The target was a DUF5348 domain-containing protein from Eubacteriales: MITGVLKTGSGSDIYITGDNSPNNISIRSGQYLYLAVRDCWIPVIIRYSPQTGDWVFQNLENINVNGQKVMLKS

The starting binder was a nanobody: QVQLAESGGGLVQPGGSLRLSCSASGGTDGIFVVGWYRQAPGKQRELVASIYLIISDYTNYADSVKGRFTISRDNVEKRVYLEMNNLKPEDTAVYYCNALDPEHEYWGQGTQVTVSS

Folding the sequences together gives this model.
Amino acid sequence: MITGVLKTGSGSDIYITGDNSPNNISIRSGQYLYLAVRDCWIPVIIRYSPQTGDWVFQNLENINVNGQKVMLKS
Amino acid sequence: QVQLAESGGGLVQPGGSLRLSCSASGGTDGIFVVGWYRQAPGKQRELVASIYLIISDYTNYADSVKGRFTISRDNVEKRVYLEMNNLKPEDTAVYYCNALDPEHEYWGQGTQVTVSS
Repeated sequence: MITGVLKTGSGSDIYITGDNSPNNISIRSGQYLYLAVRDCWIPVIIRYSPQTGDWVFQNLENINVNGQKVMLKS
Repeated sequence: QVQLAESGGGLVQPGGSLRLSCSASGGTDGIFVVGWYRQAPGKQRELVASIYLIISDYTNYADSVKGRFTISRDNVEKRVYLEMNNLKPEDTAVYYCNALDPEHEYWGQGTQVTVSS
């Protein structure tokens, strides 16, 4: 289990900066994550749109993914 | 695999109402979110509303439809509905049901909604 904050990088890069993790975790389009909403973790699929150049959570596309608290289960 | 079917589209006058239905068949147990997207001619497909299938249901709406559209589900019939009220010409589009499980994304074939004076 890895928790941290999503950060968009240059170009199409996106990664998780862990709370106490020494390394960033790269994220790929189509990856299954959990998003912190209020007091709950909800499942999301993160996706890169080449048409818009934006990262979005599928079915939750009005949220800016940069800065969101997420969890990656392993 | 999961198959989605939309119904309830049609022609309606401005200010009118429609209710879309999305039914799912096949191995649906892993589906955690259902959404409605729409695509007008010459435009990109856009999210209209979504509902997470958790115990207290978490919903999300595009700004353009807030207060007019309501997404809901029926756990017994395993259907998701989009109630569209106070319809406007700019709501004219093909509306698609979308569902996610951790491994796959599923789309319906679409239902036409036309709002014309």

The site combined a hydrophobic stretch of target strand, Ile42 to Ile45, with a largely polar loop, Gln58 to Asn62. The nanobody met it with all three complementarity-determining regions (CDRs) and part of its framework. Numbering is sequential along each chain, not an antibody scheme, and residues are the binder's unless assigned to the target. All structures and binding outcomes here are predictions, with no experimental measurements behind them.

## Mutant 1: V33L + E105D

Val33 in CDR1 rested against target Asn59, while Glu105 in CDR3 formed a salt bridge with target Arg47 and a hydrogen bond with target Gln58. The predicted interaction with the target was essentially unaffected, and the starting design remained the parent sequence. Both replacements kept those contacts, probably because each preserved the original chemistry.

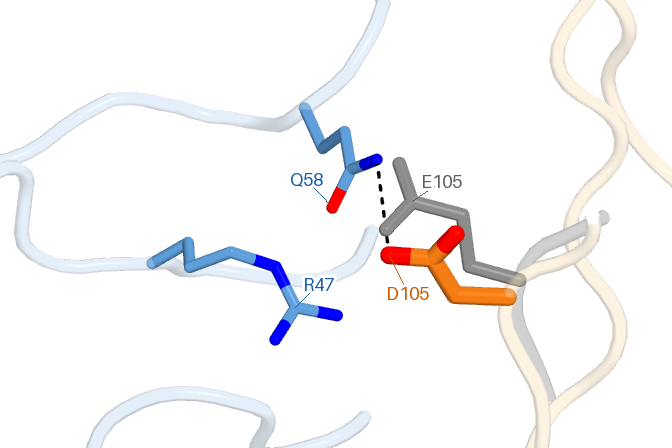
E105D beside target Arg47 and Gln58, with the old side chain gray, the new one orange and target residues blue. Throughout, dashed lines are the polar contacts of just the one model drawn; some don't hold up in repeat predictions, and the text doesn't count them.

## Mutant 2: Y52I

Tyr52 in CDR2 lay against target Ile42 and Pro43 and hydrogen-bonded to the Pro43 backbone. The binder bearing Y52I was predicted to stick better, and it became the parent sequence. Ile52 gave up the hydrogen bond but contacted target Ile42 and Leu60. Nearby, Ile54 reached target Ile42, and Ile55 reached target Val37 and Arg38. The smaller side chain apparently let CDR2 settle onto this hydrophobic patch.

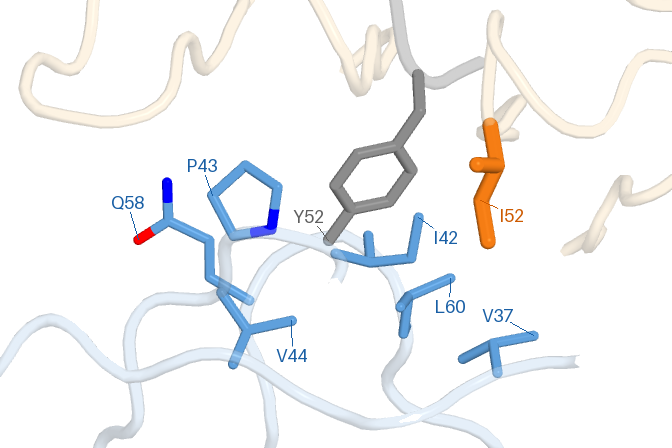
Y52I among target Val37, Ile42, Pro43, Val44 and Leu60.

## Mutant 3: I52Y + I55S

Ile52 touched target Ile42 and Leu60, and Ile55, also in CDR2, covered target Val37, Arg38, Cys40 and Ile42. The computed outcome was a large loss of binding, so the parent sequence stayed. The binder shifted position, and although Tyr52 found target Pro43 and Val44, Ser55 made no lasting contact and Ile54 left target Ile42. Both mutations may have loosened CDR2's hydrophobic grip.

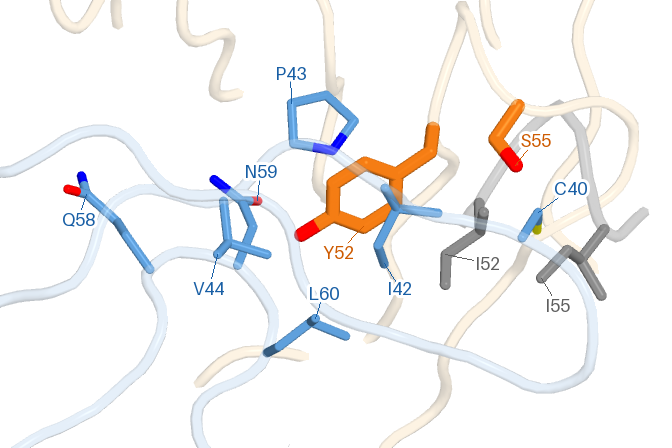
I52Y + I55S near target Cys40, Ile42, Pro43, Val44 and Leu60.

## Mutant 4: G35Q + I52V + E105D

Gly35 in CDR1 grazed target Asn59, Ile52 sat on the hydrophobic patch, and Glu105 contacted target Ile45, Arg47 and Gln58. The predicted effect on binding was strongly detrimental, and the mutant was discarded. No reliable binding arrangement emerged. Glutamine may have lacked room beside target Asn59, but the three mutations could not be judged separately.

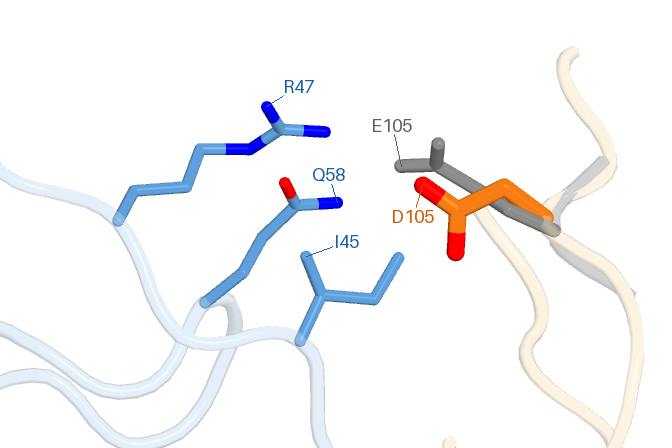
E105D, laid onto the parent's pose, with target Ile45, Arg47 and Gln58.

## Mutant 5: F32L + G35F + S50Y

Phe32 in CDR1 leaned on target Pro43. Gly35 lay close to target Asn59, whose backbone was hydrogen-bonded to Ser50 in CDR2. Modelled binding deteriorated sharply, leaving the parent sequence unchanged. The binder could not be placed with confidence, plausibly because two aromatic rings now crowded the space around target Asn59.

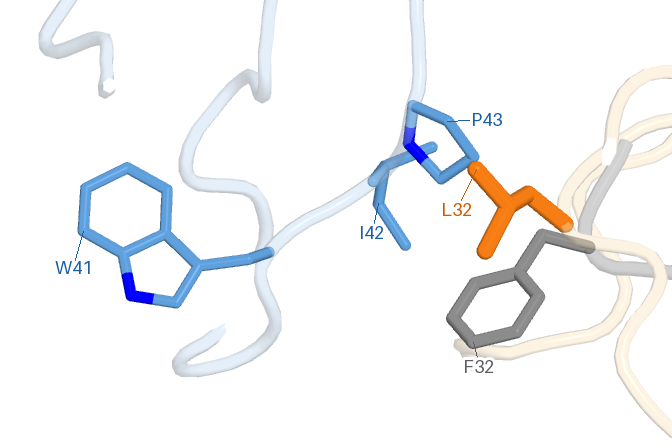
F32L, laid onto the parent's pose, with target Trp41, Ile42 and Pro43.

## Mutant 6: Y58F

Tyr58 in CDR2 rested on target Val37. The calculations indicated that Y58F strongly disfavored complex formation, and the parent sequence was kept. Phe58 still touched target Val37 and added target Ile63, while Tyr61 gained a backbone hydrogen bond to target Asn62. These contacts did not explain the loss.

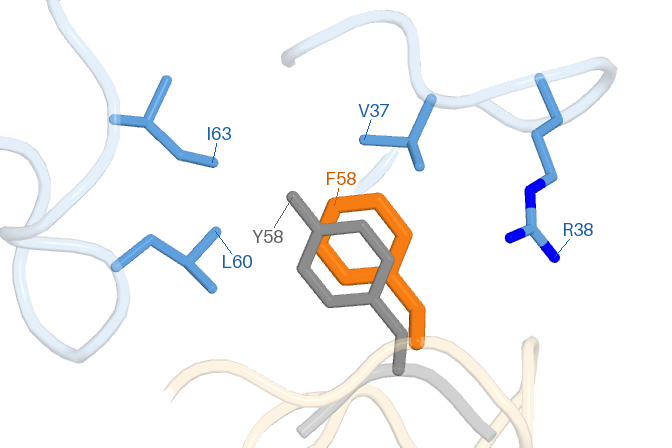
Y58F with target Val37, Arg38, Leu60 and Ile63.

## Mutant 7: I55V + L100N

Ile55 covered the patch around target Val37, and Leu100 in CDR3 lay along target Pro43, Val44 and Ile45. The predicted interaction suffered, so neither mutation was retained. Val55 had no stable partner. Asn100 kept target Ile45 and hydrogen-bonded to target Gln58 and Asn59, but the new polar contacts apparently did not repay the lost hydrophobic packing.

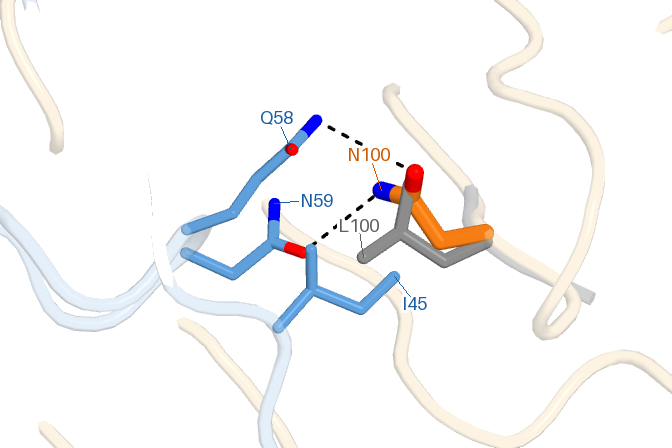
L100N with target Ile45, Gln58 and Asn59, the parent binder laid onto the new pose.

## Mutant 8: L100S + E103I + H104L

In CDR3, Leu100 covered target Pro43 to Ile45, Glu103 brushed target Tyr32 and Tyr34, and His104 made a backbone hydrogen bond to target Tyr32. This binder was expected to stick worse than the parent sequence and was dropped. All three new residues only skimmed the target, and backbone hydrogen bonds from Asp101 and Pro102 to the two target tyrosines disappeared. CDR3 seemed to have lost its seating.

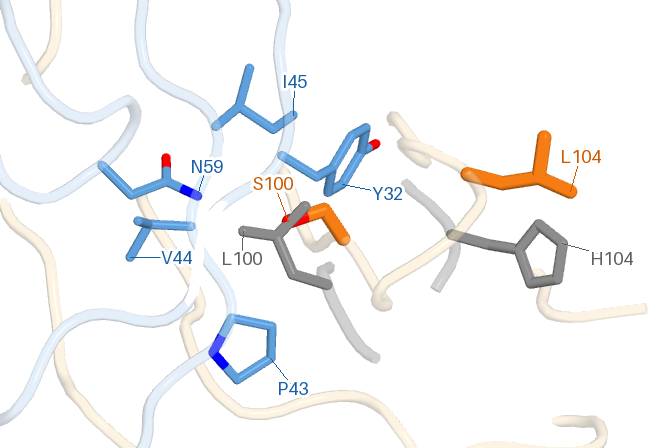
L100S and H104L near target Tyr32, Pro43, Val44 and Ile45.

## Mutant 9: F32V + L100F

Phe32 and Leu100 both touched target Pro43, with Leu100 extending to target Val44 and Ile45. The outcome was a large predicted loss of binding, and the parent sequence stood. No convincing complex was obtained. Both replacements were hydrophobic, suggesting that shape also mattered along this strand, though either could have been responsible.

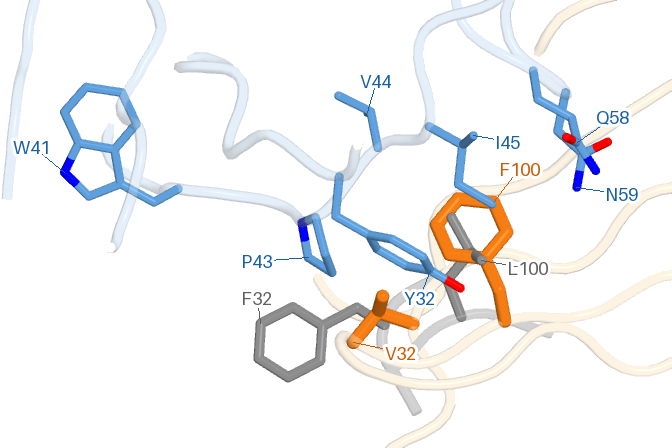
L100F + F32V near target Tyr32, Pro43, Val44 and Ile45.

## Mutant 10: I55W

Ile55 nestled against target Val37, Arg38, Cys40 and Ile42. The computed effect of I55W on binding was severely detrimental, and it was not kept. The mutant had no dependable docked position. Since this was the only mutation, the likely lesson was that a broad, rigid indole did not fit where an aliphatic chain had.

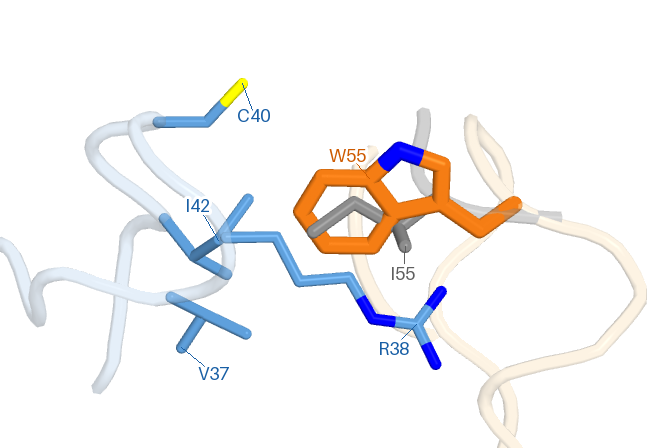
I55W with target Val37, Arg38, Cys40 and Ile42.

## Mutant 11: V33L

Val33 contacted target Asn59. Predicted binding deteriorated after V33L, so valine stayed. Leu33 additionally reached target Leu60, but Pro102 lost its backbone hydrogen bond to target Tyr34. The contacts offered no clear cause. Leucine had been tolerated in mutant 1, alongside Tyr52 and Asp105, so its cost seemed to depend on context.

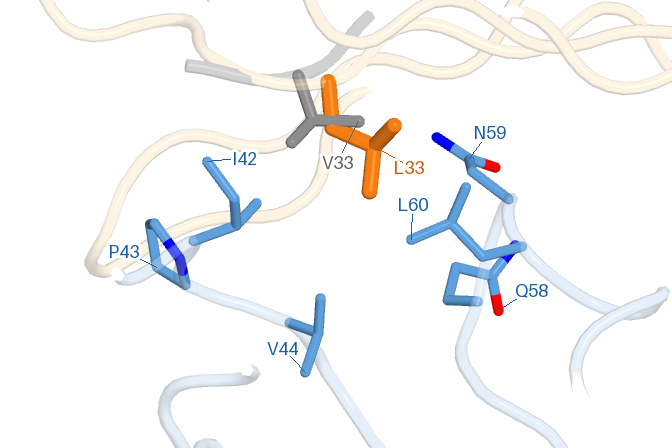
V33L near target Ile42, Pro43, Asn59 and Leu60.

## Mutant 12: I54L + L100G + E103D

Ile54 in CDR2 touched target Ile42, Leu100 covered target Pro43 to Ile45, and Glu103 made glancing contact with target Tyr32 and Tyr34. The calculations indicated that these mutations heavily disfavored complex formation, and none was carried forward. No trustworthy pose was found. Removing the Leu100 side chain was a plausible cause, though it was not tested alone.

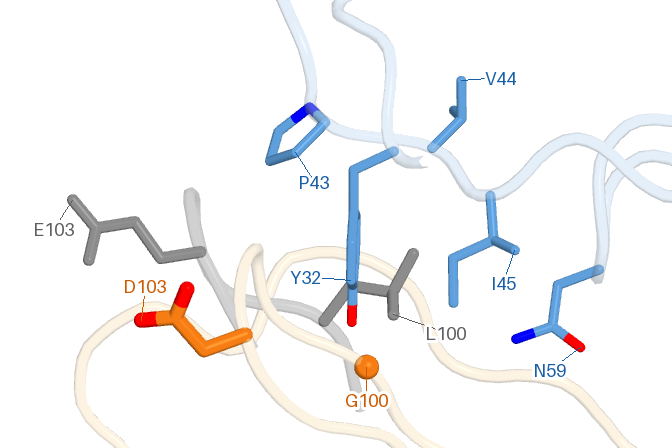
L100G and E103D near target Tyr32, Pro43, Val44 and Ile45.

## Mutant 13: S50G + Y58F

Ser50 touched target Asn59 and hydrogen-bonded to its backbone, and Tyr58 lay on target Val37. The modelled interaction benefited, making this the new parent sequence. Gly50 only brushed target Asn59 and Leu60, while Phe58 contacted target Val37 and Ile63. Val33 reached target Leu60, and framework Tyr37 gained hydrogen bonds to target Gln58 and Glu61.

Y58F alone had fared badly in the same parent, so adding S50G made the difference, perhaps by giving the target loop room to settle. Whether glycine would have helped without Phe58 was not tested.

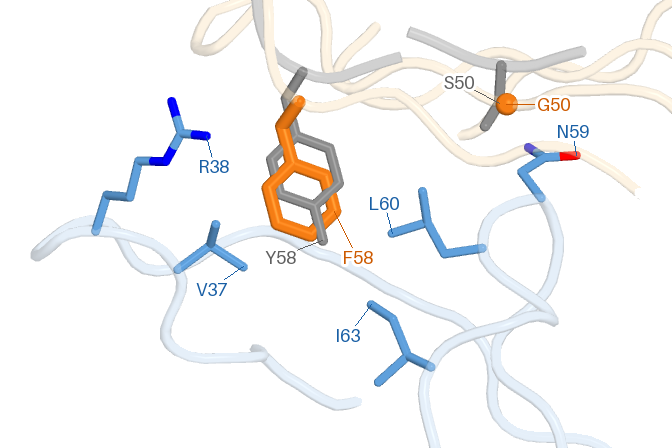
Y58F + S50G with target Val37, Arg38, Asn59, Leu60 and Ile63.

## Mutant 14: V33Y

Val33 now sat against target Asn59 and Leu60. The binder bearing V33Y was predicted to stick far worse than the parent sequence and was set aside. It could not be docked reliably. Tyrosine was probably too bulky for a position where even leucine had brought no gain.

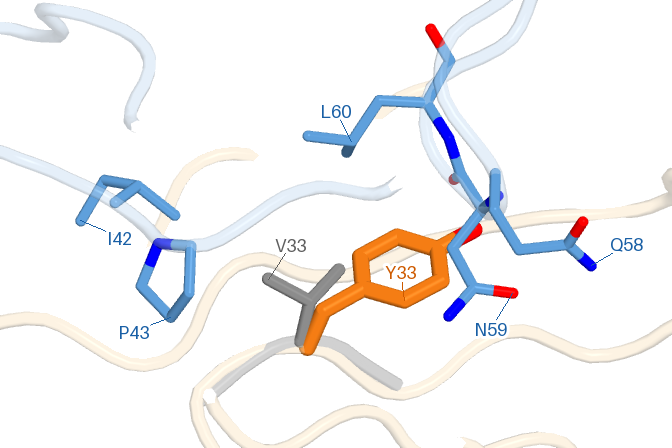
V33Y, laid onto the parent's pose, near target Gln58, Asn59 and Leu60.

## Mutant 15: V34S + N98W

Val34 in CDR1 hardly touched target Asn59, whereas Asn98 in CDR3 hydrogen-bonded to it and also contacted target Gln58. The outcome was a steep loss of computed binding, and the parent sequence remained. No credible complex formed in the model. Tryptophan may have crowded the polar loop, or serine may have unsettled the nanobody's fold, since position 34 typically points inward.

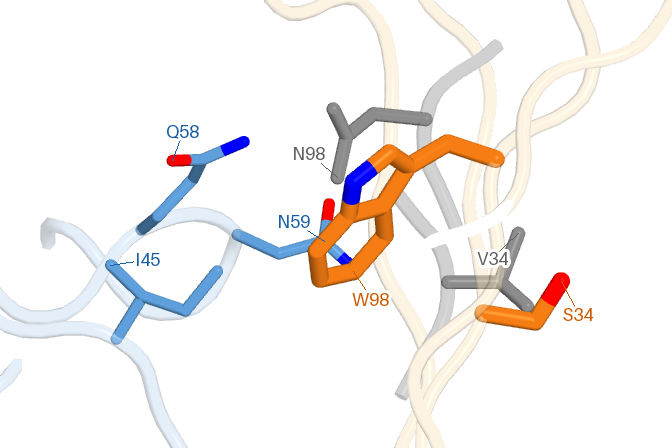
N98W + V34S near target Ile45, Gln58 and Asn59.

## Mutant 16: D57W + E105Y

Asp57 in CDR2 formed a salt bridge with target Arg38, as Glu105 did with target Arg47. The predicted effect on binding was detrimental, so both acids were retained. Trp57 merely grazed target Arg38. Tyr105 kept target Ile45 and hydrogen-bonded to target Arg47, but lost the bond to target Gln58. Neutral rings apparently replaced the two charge pairs poorly.

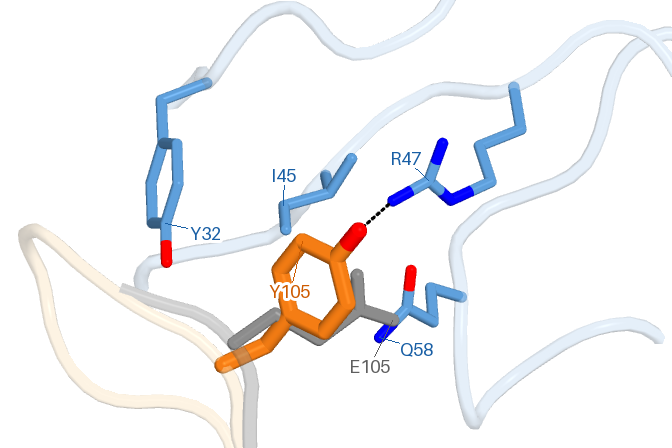
E105Y with target Tyr32, Ile45, Arg47 and Gln58.

## Mutant 17: I52Y + S56R + F58Y

In CDR2, Ile52 contacted target Val37, Ile42 and Leu60, Ser56 had no regular partner, and Phe58 touched target Val37 and Ile63. Modelled binding deteriorated, and the parent sequence was kept. Tyr52 regained its hydrogen bond to the target Pro43 backbone but left target Val37. Tyr58 traded target Ile63 for Ile42 and Leu60, and Arg56 made a backbone hydrogen bond to target Arg38. The return of Tyr52 was a reasonable suspect, given mutant 2, but was not isolated.

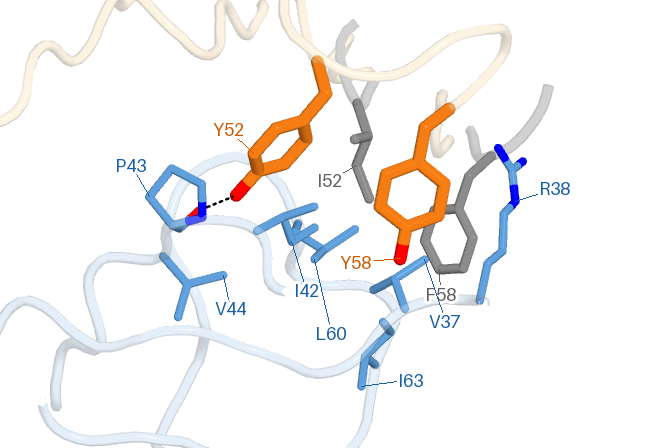
F58Y and I52Y among target Val37, Ile42, Pro43, Leu60 and Ile63.

## Mutant 18: D29S + F32M + I55M

Asp29 in CDR1 had no consistent target contact, Phe32 rested on target Pro43, and Ile55 touched target Val37, Arg38 and Cys40. The calculations indicated that these mutations favored complex formation, and all three were adopted. Ser29 stayed clear of the target, Met32 kept target Pro43, and Met55 extended its position's contacts to target Ile42. Pro102 also recovered its backbone hydrogen bond to target Tyr34. Flexible methionine may have followed the surface more closely, although no single mutation could be credited.

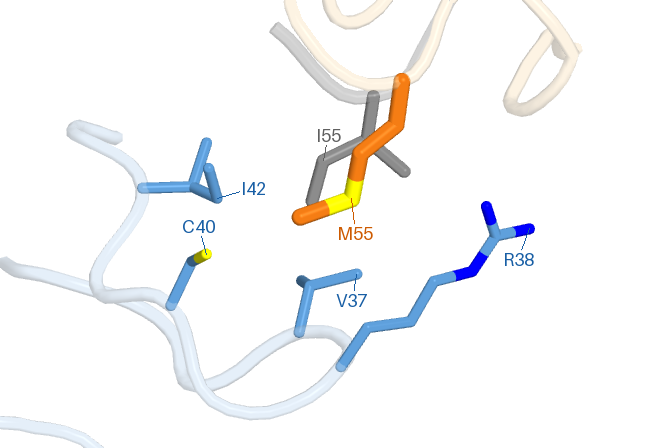
I55M with target Val37, Arg38, Cys40 and Ile42.

## What the predictions favored

Mutant 18 was the best design overall. It carried D29S + F32M + S50G + Y52I + I55M + Y58F, had a confidently modelled interface, and was predicted to bind far better than the starting nanobody.

Its sequence was: QVQLAESGGGLVQPGGSLRLSCSASGGTSGIMVVGWYRQAPGKQRELVAGIILIMSDFTNYADSVKGRFTISRDNVEKRVYLEMNNLKPEDTAVYYCNALDPEHEYWGQGTQVTVSS

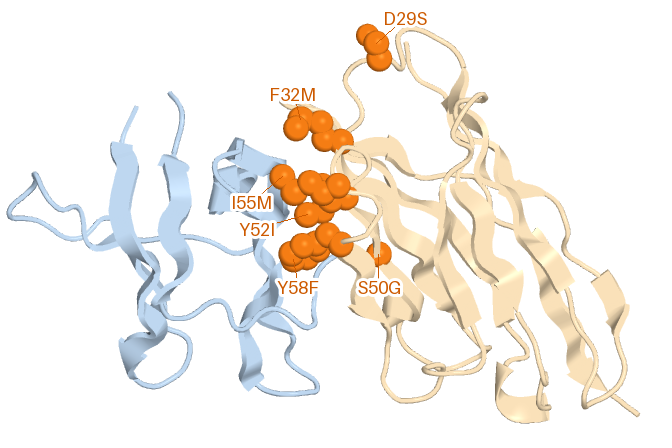
The final complex, with the target pale blue, the binder pale orange and side chains that differ from the start as orange spheres.

The predictions favored a hydrophobic CDR2 over target Val37, Cys40, Ile42, Leu60 and Ile63. That meant isoleucine at 52 and 54, a long aliphatic side chain such as methionine at 55, and phenylalanine at 58 when paired with Gly50. Met32 and Leu100 covered target Pro43 to Ile45, and every mutant that replaced Leu100 fared worse.

Around the target's Asn59 loop, the favored arrangement was compact residues at 33, 35 and 50, with Tyr37, Asn60 and Asn98 supplying hydrogen bonds. Acids at 57 and 105 paired with target Arg38 and Arg47, while the CDR3 backbone engaged target Tyr32 and Tyr34.

The clearest things to avoid were aromatic bulk at 33 or 55, and Phe58 with Ser50 still in place. On weaker evidence from combined mutations, the predictions also disfavored larger residues at 35, 50 or 98, small or polar ones at 55 or 100, and removing both acids.